Engineer: How does a small protein grip a surface where a modest nonpolar patch sits among acidic side chains and exposed backbone? That is the problem at this site on the Actinomycetes nucleotidyl transferase AbiEii, the toxin of a type IV toxin-antitoxin system.

The target sequence, possibly a single domain, is: MIERLYEVFATPRPGVVDFCDHCVDAANVTPFTTVPLRHLTSDQVGKFWLKSGTIGDEMFVRYLLPRVMELIALGELEADFFWLRLVAEAYEQGDPREQAAVREYFLATPVALAGLVREGPKAGPLTEWCRTPETLAVLERAALNQPDPSGALSDAHAELEAHLSSK

The starting minibinder is: SEEKLLRRVQELGRRGDAKQAAHFIYLVMKAHPNSSRENLEIMERSLIEAIEKAEAAGKPATEAMRKTLAETRRRIAS

Predicted structure:
Amino acid sequence: MIERLYEVFATPRPGVVDFCDHCVDAANVTPFTTVPLRHLTSDQVGKFWLKSGTIGDEMFVRYLLPRVMELIALGELEADFFWLRLVAEAYEQGDPREQAAVREYFLATPVALAGLVREGPKAGPLTEWCRTPETLAVLERAALNQPDPSGALSDAHAELEAHLSSK
Amino acid sequence: SEEKLLRRVQELGRRGDAKQAAHFIYLVMKAHPNSSRENLEIMERSLIEAIEKAEAAGKPATEAMRKTLAETRRRIAS
Repeated sequence: MIERLYEVFATPRPGVVDFCDHCVDAANVTPFTTVPLRHLTSDQVGKFWLKSGTIGDEMFVRYLLPRVMELIALGELEADFFWLRLVAEAYEQGDPREQAAVREYFLATPVALAGLVREGPKAGPLTEWCRTPETLAVLERAALNQPDPSGALSDAHAELEAHLSSK
Repeated sequence: SEEKLLRRVQELGRRGDAKQAAHFIYLVMKAHPNSSRENLEIMERSLIEAIEKAEAAGKPATEAMRKTLAETRRRIAS
């Protein structure tokens, strides 16, 4: 549930984002300190991608995470390796409430789960969790019960079913 | 409902998306083990259409596509 993510990962909006001042156009950073988290657009959130190699700030990632995951659920951000790696790292470092909220999100958001199966990290506790009969059943129900114009749900189901059968 | 699923099967056939059509038909047959002969024939025709379109576009039929087509035909014949 998206609202659960906002609750368990609640972090005050930063007053300053610690990016390299001489490497960074201020217009790309300003929205993170001036726009409410729930109003950050996919373009604005995407500017973090351009700066991610400069500063490792785990609290800033934690702050953005619920909005990133919401935008993925809305289809406004891609469920690709970059974003899913950040989610998986937050999951691994998370307490039991945070880990449960992340699992509930993926179970309620089959398109994001499909991305995690196909495009996510290849190892780690979230990866191990998402490659189970439970998650296969979620993808199967979703592929049958909702539109899949890109084939993302069907492809993820096929890949996961093949993986589970080879063990 | 099975009727909704068959409309999606037909759409996939018309689009020529043979990979997606084959896997979706597999899921439909798994969810509806007692599909009527008429419904199975719709699945067969749609899969054949998708495979032919994919082959015309240079994408040869995969083993998964052939297995799904064979299973559909087996159920029609039984």

Analyst: Every structure and binding effect here is a computed prediction, with nothing measured in a laboratory. The site spans target residues 140 to 161, two helical stretches joined by a loop, so lower numbers belong to the binder. Its first two helices face the target. Each design is compared with the parent sequence, the best so far.

Engineer: The binder's Leu27, in helix 2, rests against target Glu140 and Leu144. Assume L27M were introduced. Is binding predicted to drop?

Analyst: Yes, it is predicted to drop, so Leu27 stays. Methionine reaches Glu140, Ala143, Ser154 and His157 but leaves Leu144. Binder Arg8 also loses its hydrogen bond to the Leu144 backbone, and His23 its contact with Ser154. The flexible chain touches more, yet probably fits less snugly.

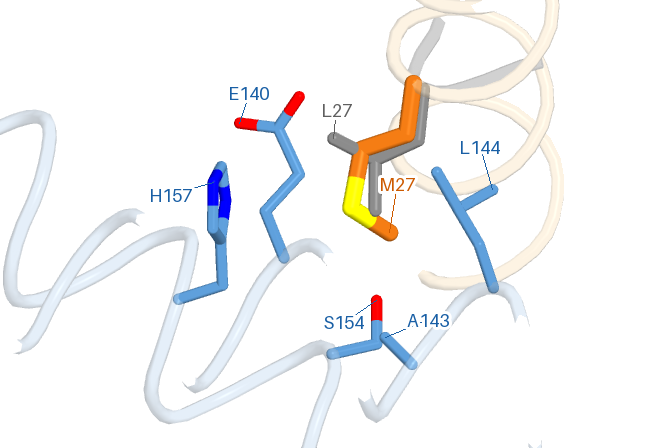
L27M near target Glu140, Ala143, Leu144, Ser154 and His157, with the old side chain gray, the new one orange and target residues blue. Here and below, any dashes link polar atoms that lie close in one sampled model; only those that persist from model to model count as bonds in the text.

Engineer: Briefly: L27I, replacing that same leucine, and predicted binding?

Analyst: It impairs it. Isoleucine holds Leu144 and meets His157, and binder Ala31 gains contact with Leu144, but Glu140 is lost. Branching nearer the backbone may keep it from spanning Glu140 and Leu144 as leucine does.

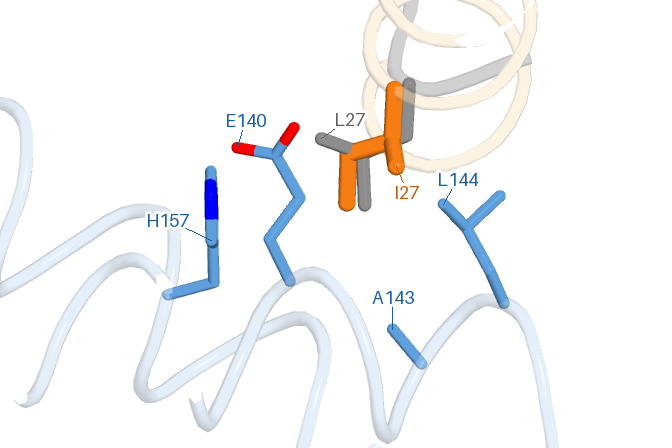
L27I with target Glu140, Ala143, Leu144 and His157.

Engineer: Arg15 in helix 1 grazes target Pro149, and Gln20 in helix 2 lies against Gly151. Should I prioritize R15K with Q20H when choosing binders to make?

Analyst: Yes, predicted binding rises, and both changes enter the parent sequence. Lys15 has no stable target contact, while His20 stays against Gly151 and adds a hydrogen bond to Asp155. A flat ring can lie close to glycine while donating to a carboxylate, but the two changes share the credit.

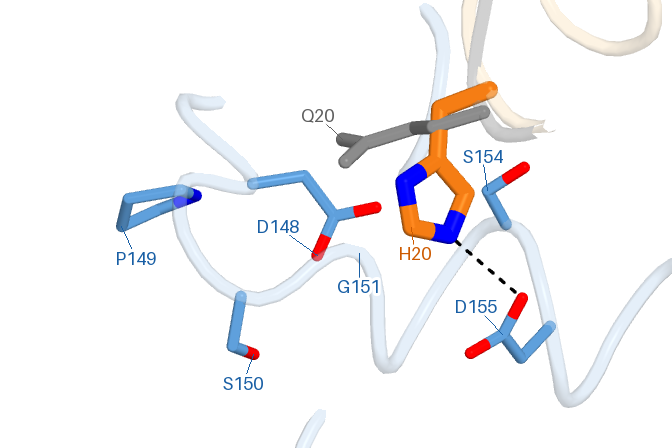
Q20H beside the target's Asp148 to Gly151 loop, Ser154 and Asp155.

Engineer: His23, in helix 2, contacts target Ser154 and Ala158 and hydrogen-bonds to His157. Does H23T sacrifice predicted binding strength?

Analyst: Yes, a great deal, and the change is dropped. No reliable bound arrangement emerges, so new contacts cannot be described. Threonine is presumably too short to replace a ring that both packs and hydrogen-bonds.

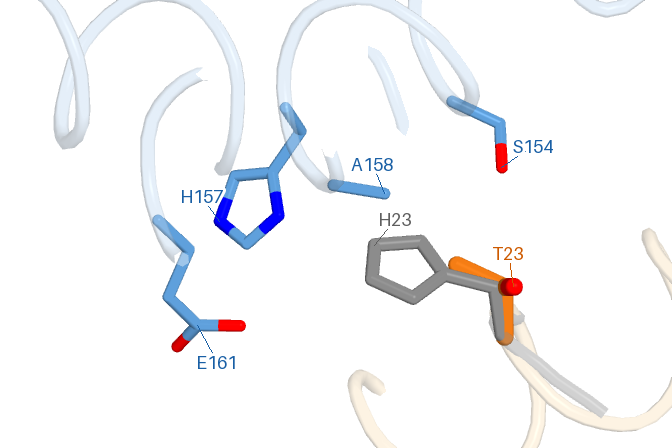
H23T overlaid on the parent's pose, near target Ser154, His157, Ala158 and Glu161.

Engineer: Leu5, in helix 1, packs against target Leu144. Assume L5Q were introduced. Is binding predicted to drop?

Analyst: No, it is predicted to rise, and Gln5 joins the parent sequence. Its amide hydrogen-bonds to Asn145 and the Leu144 backbone, although binder Arg8 gives up its own bond to that backbone. This edge of the patch seems to suit a polar group with enough reach.

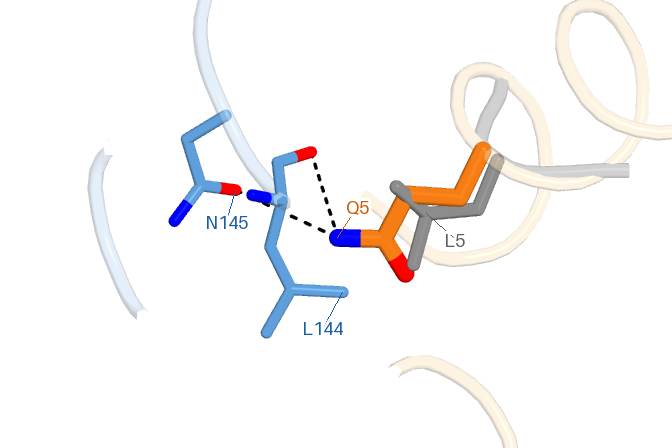
L5Q with target Leu144 and Asn145.

Engineer: Tyr26, in helix 2, lies against target Glu161 and hydrogen-bonds to it. Briefly: Y26R and binding?

Analyst: The prediction is that it impairs it, so Tyr26 stays. Arginine forms a salt bridge with Glu161, but the ring's packing goes, as does a bridge that binder Lys30 makes to Glu161 in the parent. The new charge may merely displace an existing partner.

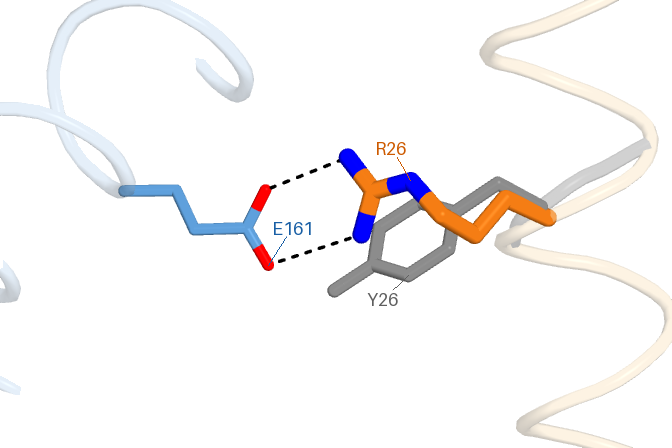
Y26R with target Glu161.

Engineer: Gln5 bonds to target Leu144 and Asn145, and Leu27 now touches Glu140, Leu144 and His157. Should I prioritize Q5S with L27I?

Analyst: No, predicted binding falls sharply. Ser5 only brushes Leu144, apparently too short for glutamine's hydrogen bonds, and Ile27 keeps Leu144 and His157 but loses Glu140. Either could contribute, and neither is kept.

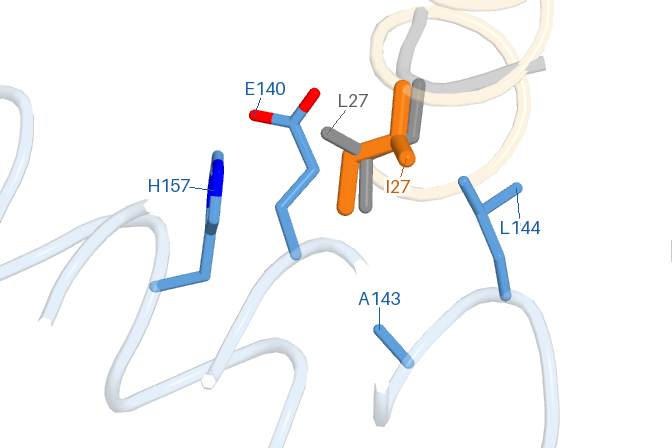
L27I, from the design also carrying Q5S, with target Glu140, Ala143, Leu144 and His157.

Engineer: Does L27I alone, replacing that leucine in the current parent, sacrifice strength?

Analyst: Yes, predicted strength is sacrificed, though less than with the pair. Ile27 again misses Glu140, and binder Gln5 loses its bond to Asn145. The comparison suggests that Ser5 carried a cost of its own. Leu27 remains.

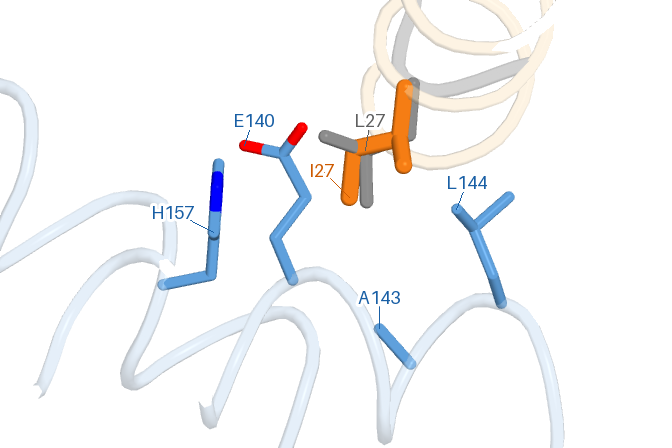
L27I alone, with target Glu140, Ala143, Leu144 and His157.

Engineer: His32, in a binder loop, has no lasting contact with the target. Assume H32N were introduced. Is binding predicted to drop?

Analyst: No, it is predicted to stay about level, and the parent stands. Asn32 makes no lasting contact either. Gln5 loses its hydrogen bonds in this model without an evident penalty, which the contacts do not explain, so those bonds may not fully account for glutamine's benefit.

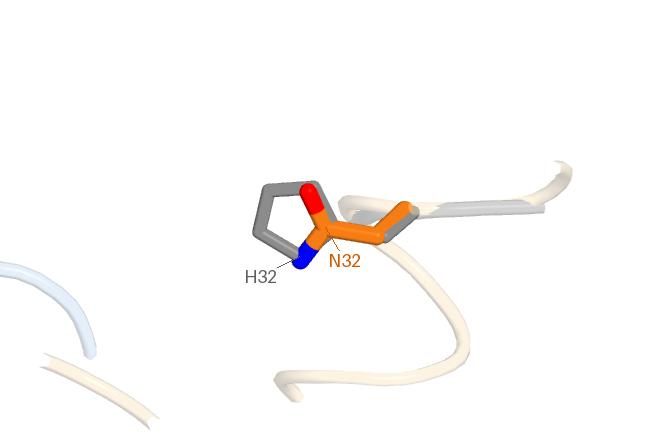
H32N, with no target residue near enough to draw.

Engineer: Tyr26 engages target Glu161, while Ser46 in helix 3 has no regular target partner. Briefly: Y26R with S46A, and predicted binding?

Analyst: The pair impairs it and is discarded. Arg26 again bridges to Glu161 as Lys30 lets go of it, and Ala46 stays out of the interface. This resembles Y26R alone, so alanine appears to offer no rescue.

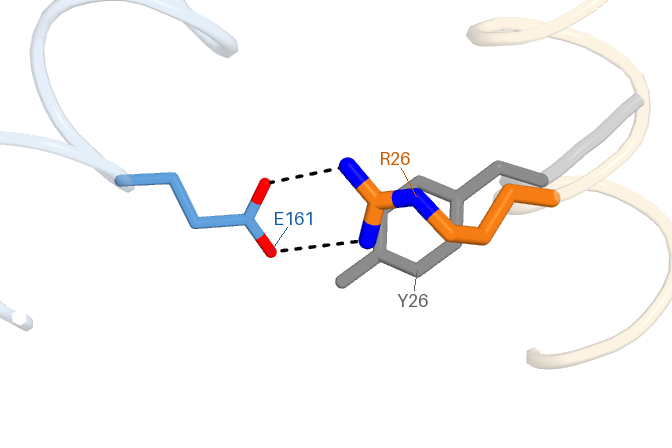
Y26R, from the design also carrying S46A, with target Glu161.

Engineer: In helix 2, Val28 skims target Leu144, while Lys30 packs against Glu140 and forms salt bridges with Glu140 and Glu161. Should I prioritize V28F with K30M?

Analyst: No, deprioritize it; predicted binding falls steeply. Phe28 still only skims Leu144, and Met30 scarcely reaches Glu140. Binder Gln5 gains some packing against Leu144. Losing the positive charge between two acids is a plausible cause, though the bulky phenylalanine could also matter.

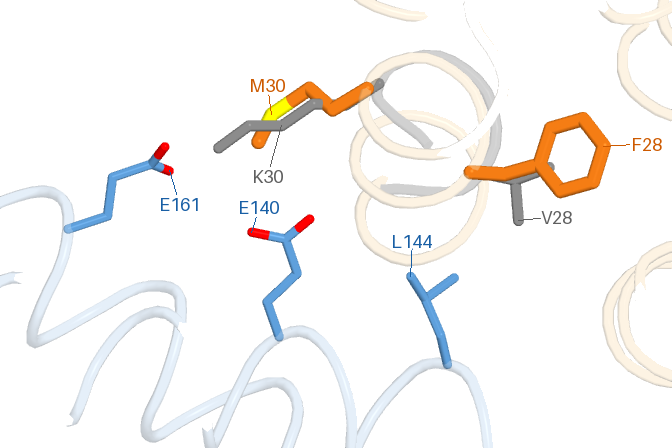
K30M and V28F with target Glu140, Leu144 and Glu161.

Engineer: Gln5 hydrogen-bonds to target Leu144 and Asn145, and Tyr26 to Glu161. Does Q5L with Y26R sacrifice strength?

Analyst: Yes, the predicted loss is large, and the parent is retained. Leu5 returns to packing against Leu144, and Arg8 regains its backbone bond there. Arg26 once more takes Glu161 from Lys30. The result is worse than Y26R alone, consistent with a preference for glutamine at position 5.

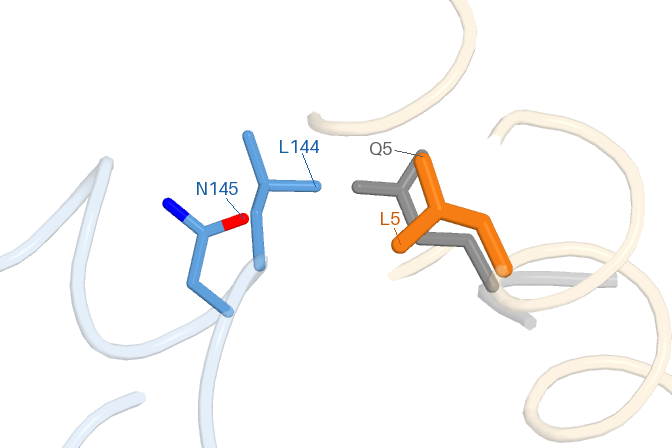
Q5L, from the design also carrying Y26R, with target Leu144 and Asn145.

Engineer: Lys19, in helix 2, forms a salt bridge with target Asp155. Assume K19Q were introduced. Is binding predicted to drop?

Analyst: No, it is predicted to hold roughly steady, so Lys19 stays. Gln19 hydrogen-bonds to Asp155, while binder His20 releases Asp155 and gains contact with Asp148. A neutral donor seems able to serve here.

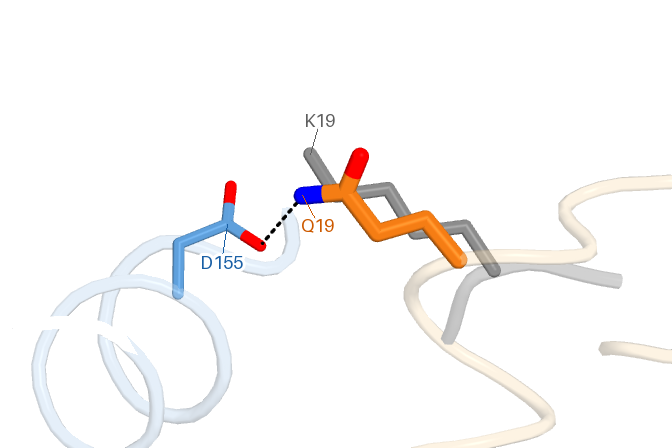
K19Q with target Asp155.

Engineer: In helix 2, Phe24 rests on target Leu144, and Leu27 touches Glu140, Leu144 and His157. Briefly: F24Y with L27E, and predicted binding?

Analyst: The pair impairs it severely, leaving no trustworthy model of the complex, and is rejected. Glutamate would put a negative charge near Glu140, and tyrosine would add a hydroxyl near the nonpolar patch. Both could be costly, but their effects cannot be separated.

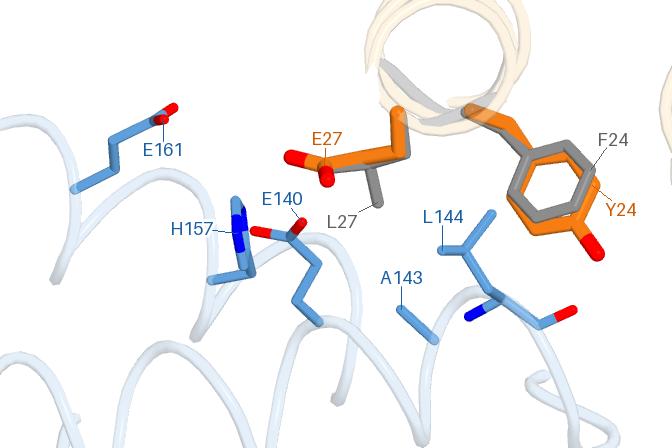
L27E and F24Y overlaid on the parent's pose, near target Glu140, Ala143, Leu144, His157 and Glu161.

Engineer: Lys19 pairs with target Asp155, and Lys30 with Glu140 and Glu161. Should I prioritize K19S with K30H?

Analyst: No, predicted binding falls markedly. Ser19 has no dependable target contact, His30 hardly touches Glu140, and His20 loses its bond to Asp155. These shorter, largely neutral side chains probably leave the acids poorly matched, though neither change can be blamed alone.

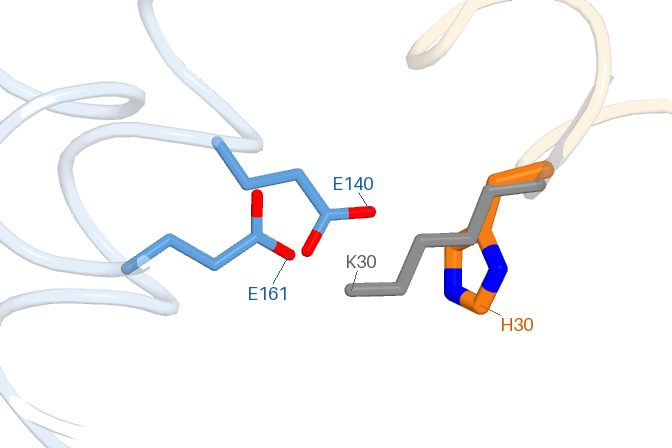
K30H, from the design also carrying K19S, with target Glu140 and Glu161.

Engineer: Which design is best overall?

Analyst: The one carrying L5Q, R15K and Q20H. It is predicted to bind far better than the start, with a confidently modelled interface.

Its sequence is: SEEKQLRRVQELGRKGDAKHAAHFIYLVMKAHPNSSRENLEIMERSLIEAIEKAEAAGKPATEAMRKTLAETRRRIAS

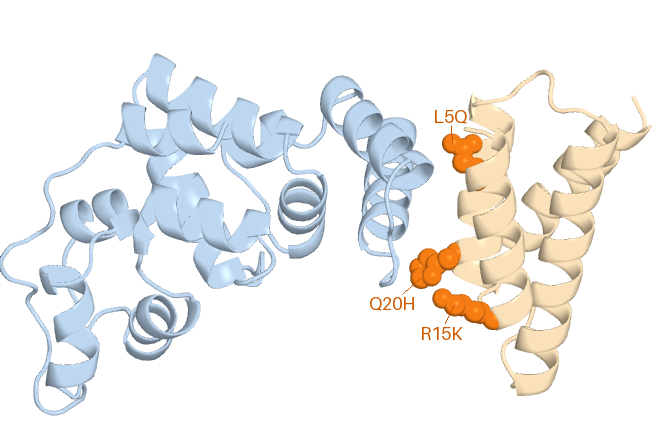
The whole final complex, with the target pale blue, the binder pale orange and side chains that differ from the start as orange spheres.

Engineer: What does this target want from a binder?

Analyst: The predictions favor a nonpolar center with polar partners around it. Binder Phe24, Leu27 and Ala31 cover target Leu144, with leucine preferred at 27, and His23 supplies a hydrogen-bonding ring against Ser154, His157 and Ala158. At the edge, Gln5 reaches Asn145 and the Leu144 backbone, while Arg8 bonds to the backbone of Ala143 and Gln146.

For the acids, they favor Tyr26 against Glu161, a long positive side chain at 30 between Glu140 and Glu161, and donors near Asp155, namely His20 with lysine or glutamine at 19. They disfavor threonine at 23, arginine at 26, and methionine or isoleucine at 27. On evidence from paired changes only, also avoid serine at 5, an acid at 27 and removing the charge at 30.